# Reading a nanobody interface on a GNAT acetyltransferase

Target, a bacterial acetyltransferase (GNAT) domain-containing protein: MQYWPLFEKDSEVFVGCCGLRPYSPEEEIYELGFHLTRDYWGKGYAMEAARAVIDYAFGELKVKALFARHHPDNEVSRHMLSKLGFEYVRDERYEPTGLMHPSYLLKKE

Starting nanobody binder: EVQVVESGGGLVQPGGSLRLSCAASGFTFSGRGRGVGWYRQAPGNQHERVAIIYSDGSTDYPDSVKGRFTISRDNAKNTGYLQMNSLKSEDTAVYYCATLLVLPHVYMPGYWGQGTQVTVSS

The two are predicted to dock like this:
């Protein structure tokens, strides 16, 4: 698992994190995750970070696919995943919340 | 799998010099939007950035080390370096090398090594 802290370049302020964790390593599928502190929402930082992590995952780590999920009430994450090209695949139960989370895959090419 | 390994730490007298090395595999330092960062952590403190070198060769240092520390890299060896001169007791810390992703408005120090201890003492 690797989550990167995210810093604003000019101010060097911590604004959140983005990274990868195992989802199905035998199938070479890793889960993309991101979180920004509330003060830095709406600036495009999560999109920049997510795109860079996606490029790294496919280009350097050679993963076959990326998985992502979000809390069912999280419309911001849903919109971001759509813009990144993730396709909805199913709802999955997420143990820490006990809720069915919309879940998505992004395949290379 | 990404691996980052720091080396070159040790015990040195004030005014002395050390050269730290950072070898990486699974991450290419010279790629577009890539960089190497050096960070340090003294007991009881959070990590402090001490140097960044970006893929275009530009560098950034905090005032506490500017003029004394020099970051560089050897792209053929995929290795970053930190030359530390005029060392002071307050430079005593564990030094970490980090892979960086550098983006238009943000940057992400990514994979970190285990660190190498630098101790500056009489």
């Amino acid at each position: 698992m690797q989550y990167w802290p995210l810093f604003e370049k000019d101010s060097e302020v911590f604004v959140g994190c983005c990274g990868l964790r195992p989802y199905s390593p035998e199938e070479e599928i890793y889960e993309l995750g991101f979180h920004l502190t509330r003060d830095y929402w709406g600036k495009g930082y999560a999109m920049e970070a997510a795109r860079a992590v996606i490029d790294y995952a496919f280009g350097e780590l050679k993963v076959k696919a990326l998985f992502a999920r979000h809390h069912p009430d999280n419309e911001v994450s849903r919109h971001m995943l759509s813009k990144l090209g993730f396709e909805y695949v199913r709802d999955e139960r997420y143990e820490p919340t006990g809720l069915m989370h919309p879940s998505y895959l992004l395949k290379k090419e | 799998e990404v691996q980052v390994v720091e080396s070159g730490g040790g015990l040195v007298q004030p005014g002395g010099s050390l050269r730290l090395s950072c070898a990486a595999s699974g991450f290419t330092f010279s790629g577009r939007g890539r960089g190497v960062g050096w960070y340090r952590q003294a007991p009881g403190n959070q990590h402090e950035r001490v140097a960044i070198i970006y893929s275009d060769g530009s560098t950034d240092y905090p005032d506490s080390v500017k003029g004394r520390f020099t970051i560089s890299r050897d792209n053929a060896k995929n290795t970053g370096y930190l030359q530390m001169n005029s060392l002071k007791s307050e430079d005593t810390a564990v030094y970490y090398c980090a892979t960086l992703l550098v983006l238009p408005h943000v940057y992400m120090p990514g994979y970190w090594g285990q660190g190498t201890q630098v101790t500056v003492s009489s």

The site on the target spans a strand (Gln2 to Glu8), a loop (Lys9, Glu12) and a helical face (Tyr45 to Glu60). Numbering runs sequentially along each chain, without an antibody scheme. All structures and binding effects here are computed, not measured. Each round ranks a variant against the parent sequence, the best so far, and substitutions are carried forward only where stated.

## CDR3 and CDR1 across the strand and helix

Q: Binder His105 touches target Lys9, Tyr45 and Glu48. Does His105Ser lose or gain predicted affinity relative to the parent sequence?

A: Neither. Serine packs less against Glu48 but keeps the hydrogen bonds to it and the backbone pairing with Lys9, which may be enough.

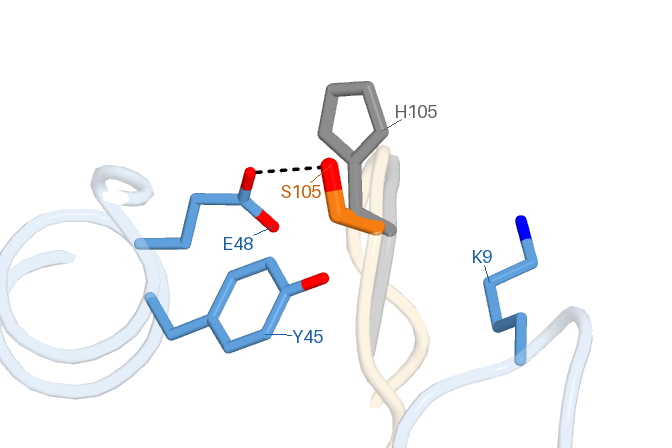
His105Ser beside target Lys9, Tyr45 and Glu48, with the old side chain gray, the new one orange and target residues blue. Only one of the repeated predictions is pictured each time, with dashes for its possible hydrogen bonds; a bond that most other predictions lack is treated as absent in the text.

Q: Binder Leu101 grazes target Ala52. Is binding lost with Leu101Ile?

A: No, it is predicted to be preserved. Isoleucine brushes Ala52 just as lightly, so the different branching probably matters little.

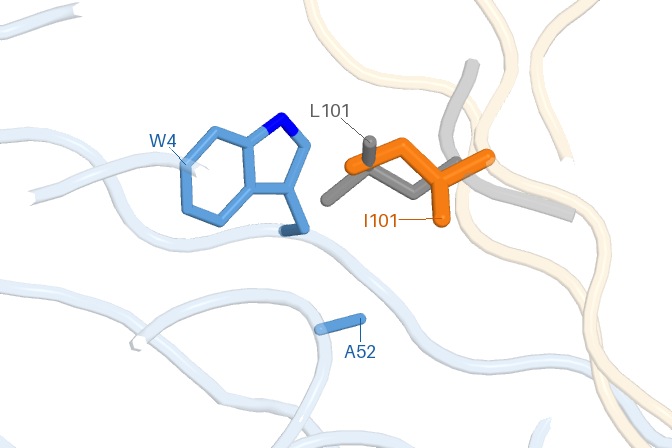
Leu101Ile near target Trp4 and Ala52.

Q: Binder Arg34 forms a salt bridge with target Glu60, Pro104 rests on target Glu48, and Met108 lies against target Trp4, Leu6, Ala49 and Val53. Does Arg34Tyr + Pro104Ser + Met108Leu affect binding?

A: It seems to: predicted binding weakens. The variant cannot be placed reliably, so its contacts are unknown. Removing the arginine's charge is a plausible cause, but no substitution is isolated.

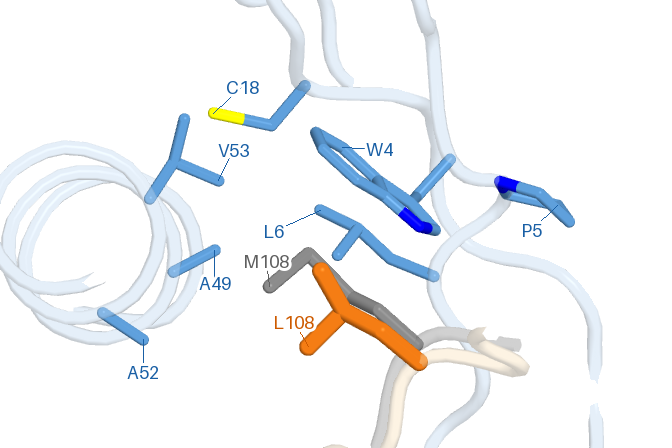
Met108Leu among target Trp4, Leu6, Ala49 and Val53.

Q: Binder Gly26 hydrogen-bonds through its backbone to target Tyr56. What is the predicted binding consequence of Gly26Ala?

A: None. Alanine makes the same bond, which needs no particular side chain.

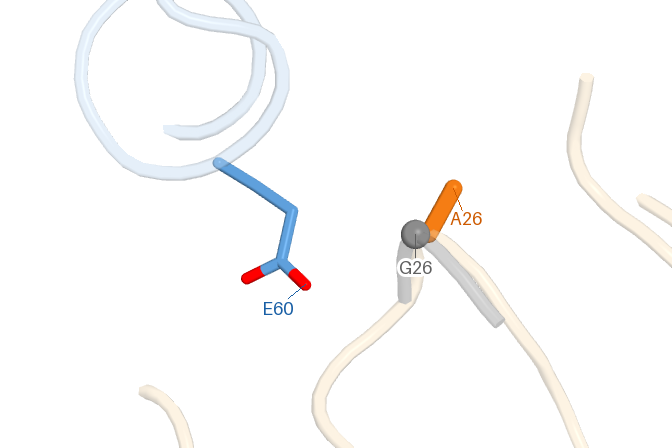
Gly26Ala near target Glu60.

Q: Binder Tyr107 pairs backbones with target Phe7, lies against Phe7 and Lys9, and hydrogen-bonds to Glu12. In the model, does Tyr107Trp tighten or loosen the complex?

A: Neither. Tryptophan keeps the Phe7 and Lys9 contacts and exchanges the Glu12 hydrogen bond for packing, apparently an even trade.

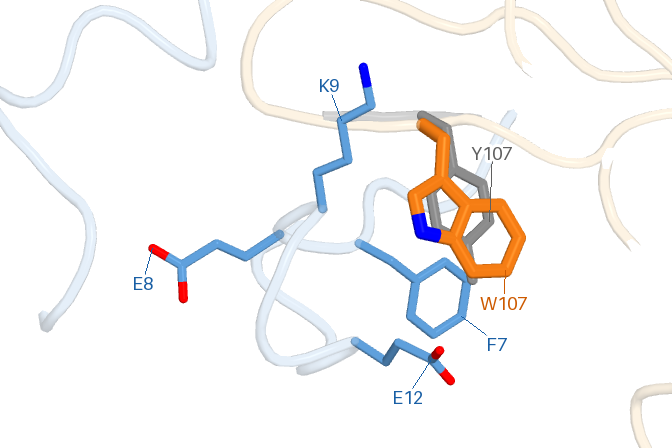
Tyr107Trp beside target Phe7, Lys9 and Glu12.

Q: Binder Gly26, Pro104 and Met108 meet target Tyr56, Glu48 and the nonpolar patch around Trp4, respectively. Would Gly26Ile + Pro104Ser + Met108Val be an upgrade?

A: No, the prediction is more of a wash. Ile26 touches target Glu60, the Ser104 backbone bonds to target Glu48, and Val108 reaches only target Trp4 and Cys18. Binder Arg34 adds a salt bridge to target Asp55, so gains may offset losses.

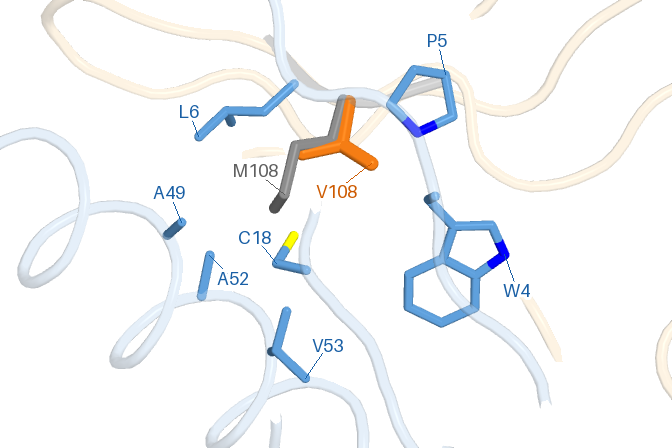
Met108Val among target Trp4, Leu6, Cys18 and Val53.

Q: Binder Thr28 and Arg34 both hold target Glu60, while Met108 covers the target's Trp4 patch. Does Thr28Lys + Arg34Tyr + Met108Val lose or gain affinity?

A: It loses a great deal of predicted affinity, and no trustworthy arrangement of the complex emerges. Val108 is tolerated in the previous round, albeit with different partners, so suspicion falls on replacing the side chains that hold Glu60.

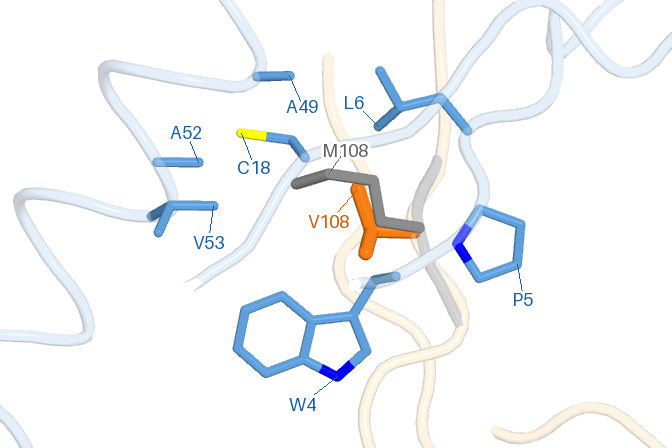
Met108Val with target Trp4, Leu6, Ala49 and Val53.

## Around the target's Lys9 loop

Q: Binder Tyr54, in CDR2, has no steady contact with the target. Is binding lost with Tyr54Glu?

A: No, the model shows a gain, and Glu54 joins the parent sequence. It forms a salt bridge with target Lys9. This charge pairing probably outweighs the lost hydrogen bond between binder Tyr107 and target Glu12.

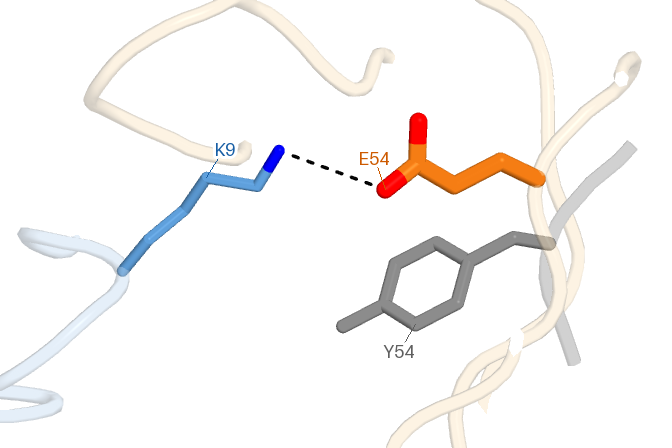
Tyr54Glu beside target Lys9.

Q: Binder His105, Val106 and Tyr107 together contact target Phe7, Lys9, Tyr45 and Glu48. Does His105Trp + Val106Leu + Tyr107Val affect binding?

A: It seems to: predicted binding improves, and all three are carried forward. Trp105 lies against target Tyr45 and Glu48, Leu106 reaches those two and target Leu6, and Val107 touches target Lys9. The backbone pairing survives, and binder framework residue Arg49 now bonds to the Lys9 backbone. The loop may fit more snugly, though this round cannot divide the credit.

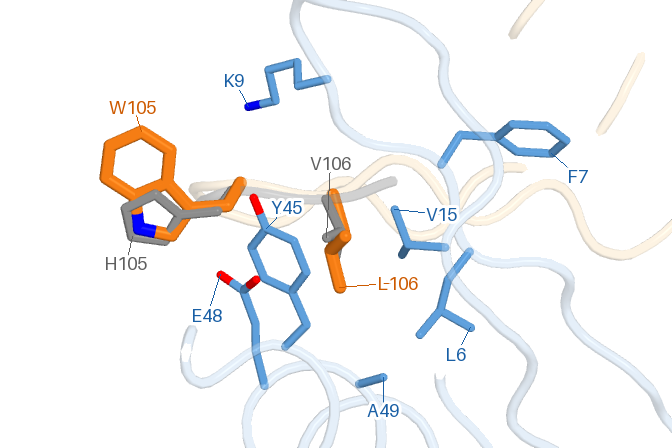
His105Trp + Val106Leu among target Leu6, Lys9, Tyr45 and Glu48.

Q: Binder Val107 pairs backbones with target Phe7 and touches Lys9. What is the predicted consequence of the reversion Val107Tyr?

A: Decline. Tyrosine makes the same contacts, but binder Arg49 loses its bond to the Lys9 backbone. Valine therefore contributes in this setting, perhaps by leaving the arginine room.

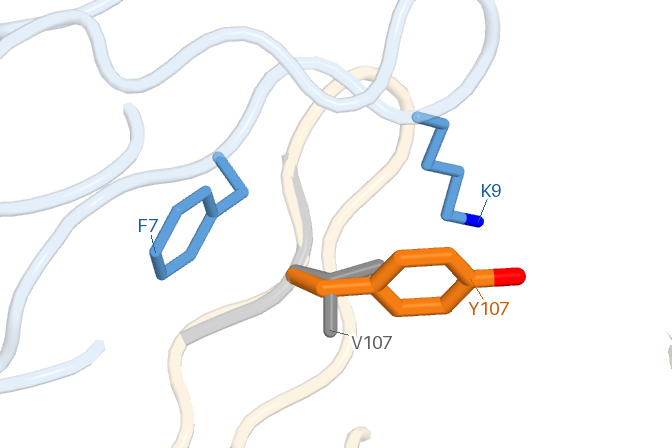
Val107Tyr beside target Phe7 and Lys9.

## The target's N-terminus and helical face

Q: Binder Tyr111, late in CDR3, touches and hydrogen-bonds to target Gln2. Does Tyr111Val tighten or loosen the modelled complex?

A: Neither. Valine hardly reaches Gln2, suggesting that this contact contributes little.

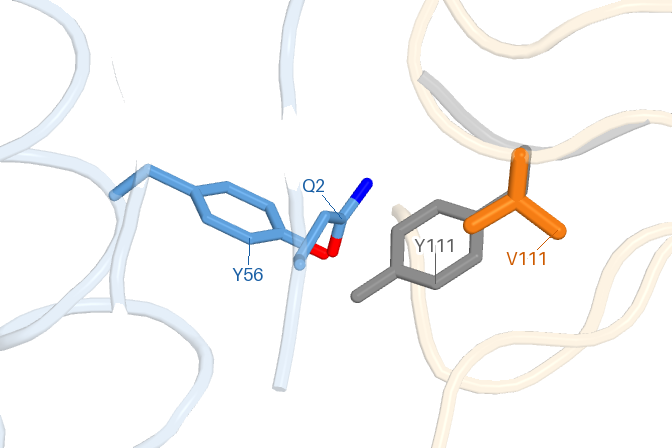
Tyr111Val near target Gln2 and Tyr56.

Q: Binder Gly33, in CDR1, makes no lasting target contact. Suppose someone swaps in Gly33Tyr: is that an upgrade?

A: Yes, a predicted upgrade, and it enters the parent sequence. The ring settles against target Ala52 and Asp55, and binder Arg32 now also touches Asp55. Tyrosine probably covers helix surface that glycine leaves bare.

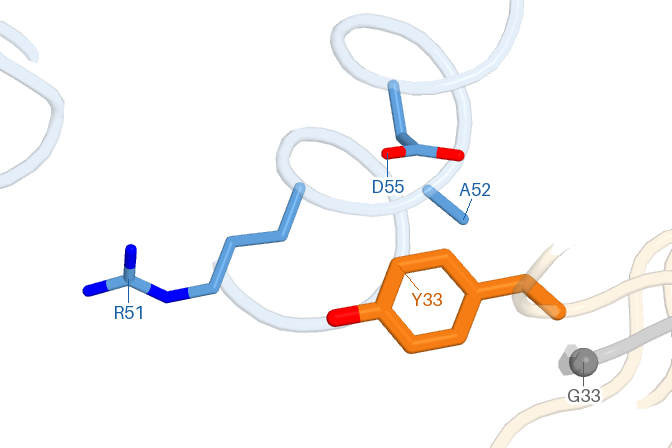
Gly33Tyr beside target Arg51, Ala52 and Asp55.

Q: Binder Tyr111 still rests on and bonds to target Gln2. Does Tyr111Arg lose or gain predicted affinity?

A: Neither gain nor loss. Arginine keeps a hydrogen bond to Gln2 without the packing, so the ring again looks dispensable.

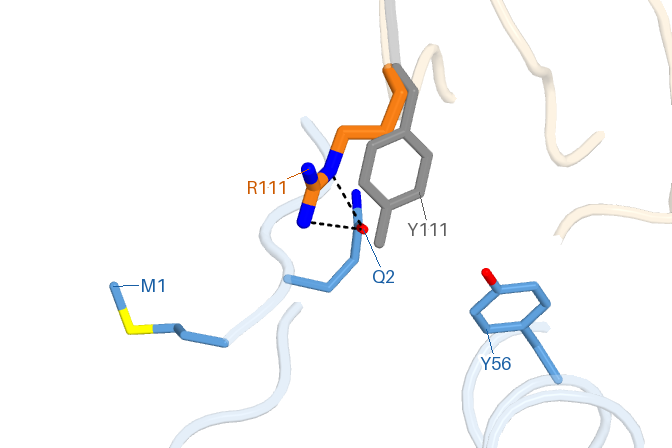
Tyr111Arg near target Met1, Gln2 and Tyr56.

Q: Binder Gly26 now skims target Tyr56 and Glu60, Leu101 sits against target Trp4, Ala52 and Val53, and Leu106 against target Leu6, Tyr45 and Glu48. Is binding lost with Gly26Gln + Leu101Val + Leu106Tyr?

A: Yes, predicted binding declines sharply. The Gln26 backbone bonds to target Tyr56, but Val101 only brushes target Ala52. Tyr106 trades target Glu48 for Phe7 and Glu8, and binder Pro104 and Trp105 also leave Glu48. Too little bulk at 101, too much at 106, or both may be responsible.

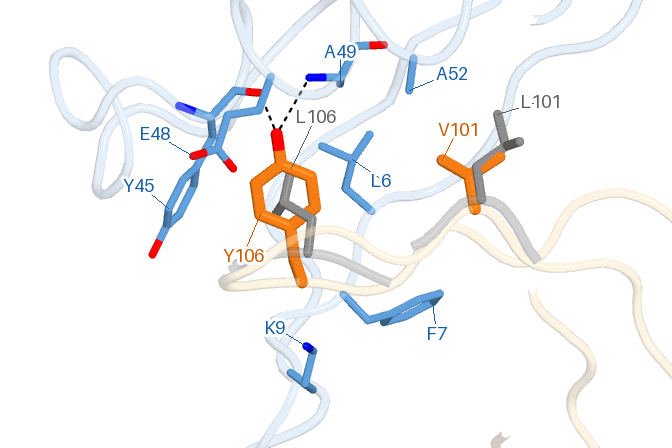
Leu101Val + Leu106Tyr among target Leu6, Phe7, Tyr45, Glu48 and Ala52.

Q: Binder Phe27 leans on target Tyr56, Arg32 on target Asp55, and Tyr33 on target Ala52 and Asp55. Does Phe27Met + Arg32His + Tyr33Lys affect binding?

A: It seems to: computed binding weakens. Met27 and His32 find no stable partner, Lys33 merely grazes Asp55, and binder Thr28 loses its bonds to target Glu60. The likely cause is reduced CDR1 packing, which a lysine near an acidic residue does not repay.

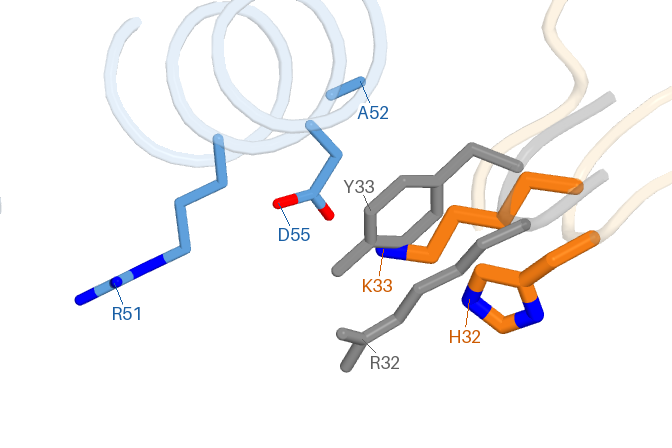
Arg32His + Tyr33Lys beside target Arg51, Ala52 and Asp55.

## Along the target's strand

Q: Binder Tyr111 contacts target Gln2. What is the predicted consequence of Tyr111Met?

A: None. Methionine makes no steady contact at all, which agrees with valine and arginine in marking this position as permissive.

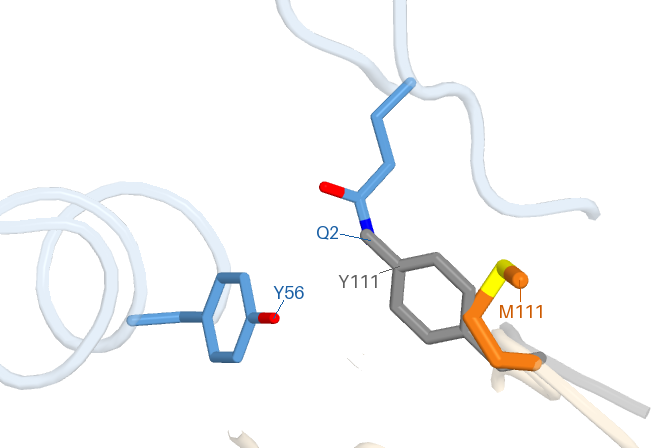
Tyr111Met near target Gln2 and Tyr56.

Q: Binder Leu106 nestles among target Leu6, Tyr45 and Glu48. In the model, does Leu106Gln tighten or loosen the complex?

A: It loosens the complex greatly. Glutamine still touches Leu6 and Tyr45, and even hydrogen-bonds to Glu48 and the Tyr45 backbone, so contacts alone do not explain the drop. Stripping water from an amide in this partly nonpolar spot probably costs more than those bonds return.

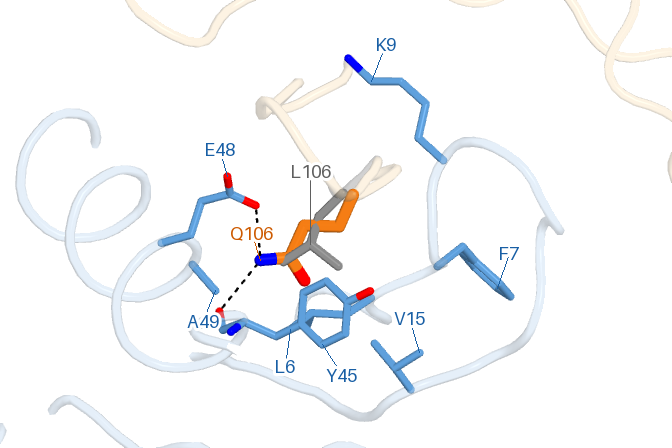
Leu106Gln among target Leu6, Tyr45 and Glu48.

Q: Binder Tyr33 covers target Ala52 and Asp55, Leu103 contacts target Lys9, Glu48 and Ala52, and Val107 meets target Phe7 and Lys9. Would Tyr33Leu + Leu103Ile + Val107Lys be an upgrade?

A: No, a large predicted downgrade. Leu33 retains only Ala52, while Ile103 keeps leucine's contacts. Lys107 gains a salt bridge to target Glu12, but binder Arg49 loses its bond to the Lys9 backbone. Lost packing and a positive charge near Lys9 may both contribute.

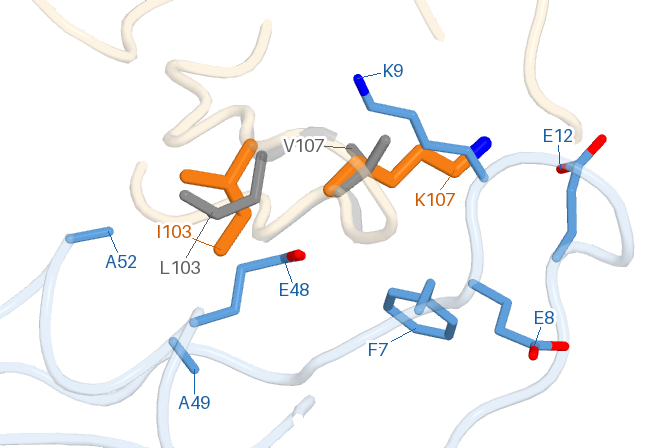
Leu103Ile + Val107Lys among target Phe7, Lys9, Glu12, Glu48 and Ala52.

## The whole interface

The best design carries Gly33Tyr + Tyr54Glu + His105Trp + Val106Leu + Tyr107Val and is predicted to bind far better than the start, with a confidently modelled interface.

Its sequence: EVQVVESGGGLVQPGGSLRLSCAASGFTFSGRYRGVGWYRQAPGNQHERVAIIESDGSTDYPDSVKGRFTISRDNAKNTGYLQMNSLKSEDTAVYYCATLLVLPWLVMPGYWGQGTQVTVSS

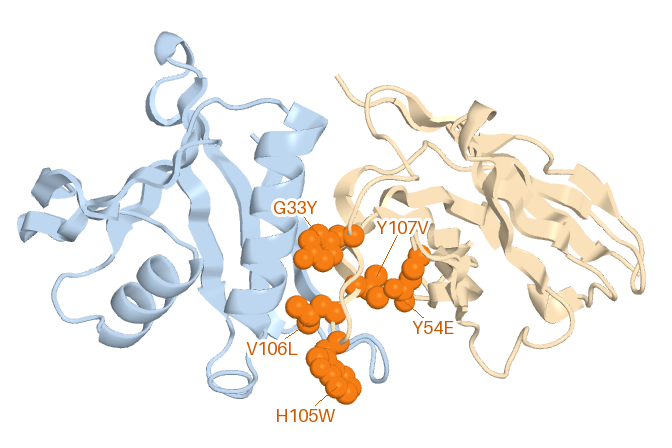
The final complex, with the target pale blue, the binder pale orange and side chains that differ from the start as orange spheres.

The predictions favor a CDR3 whose backbone at 105 and 107 pairs with target Lys9 and Phe7, while binder Leu101, Leu103, Leu106 and Met108 supply nonpolar packing. Leucine suits 106, and valine is preferred to tyrosine at 107. Tryptophan fits at 105, though its own contribution is untested.

Around this core, they favor an acidic side chain at binder position 54 facing target Lys9, a tyrosine ring at 33 over target Ala52 and Asp55, and keeping binder Phe27, Thr28 and Arg34 against target Tyr56 and Glu60. Binder position 111 accepts varied chemistry.

They argue most clearly against a polar side chain such as glutamine at 106. Less certainly, because the evidence comes from combined substitutions, they disfavor tyrosine at 106 or 34, a shorter side chain at 101, lysine at 107 and removing the aromatic rings of CDR1.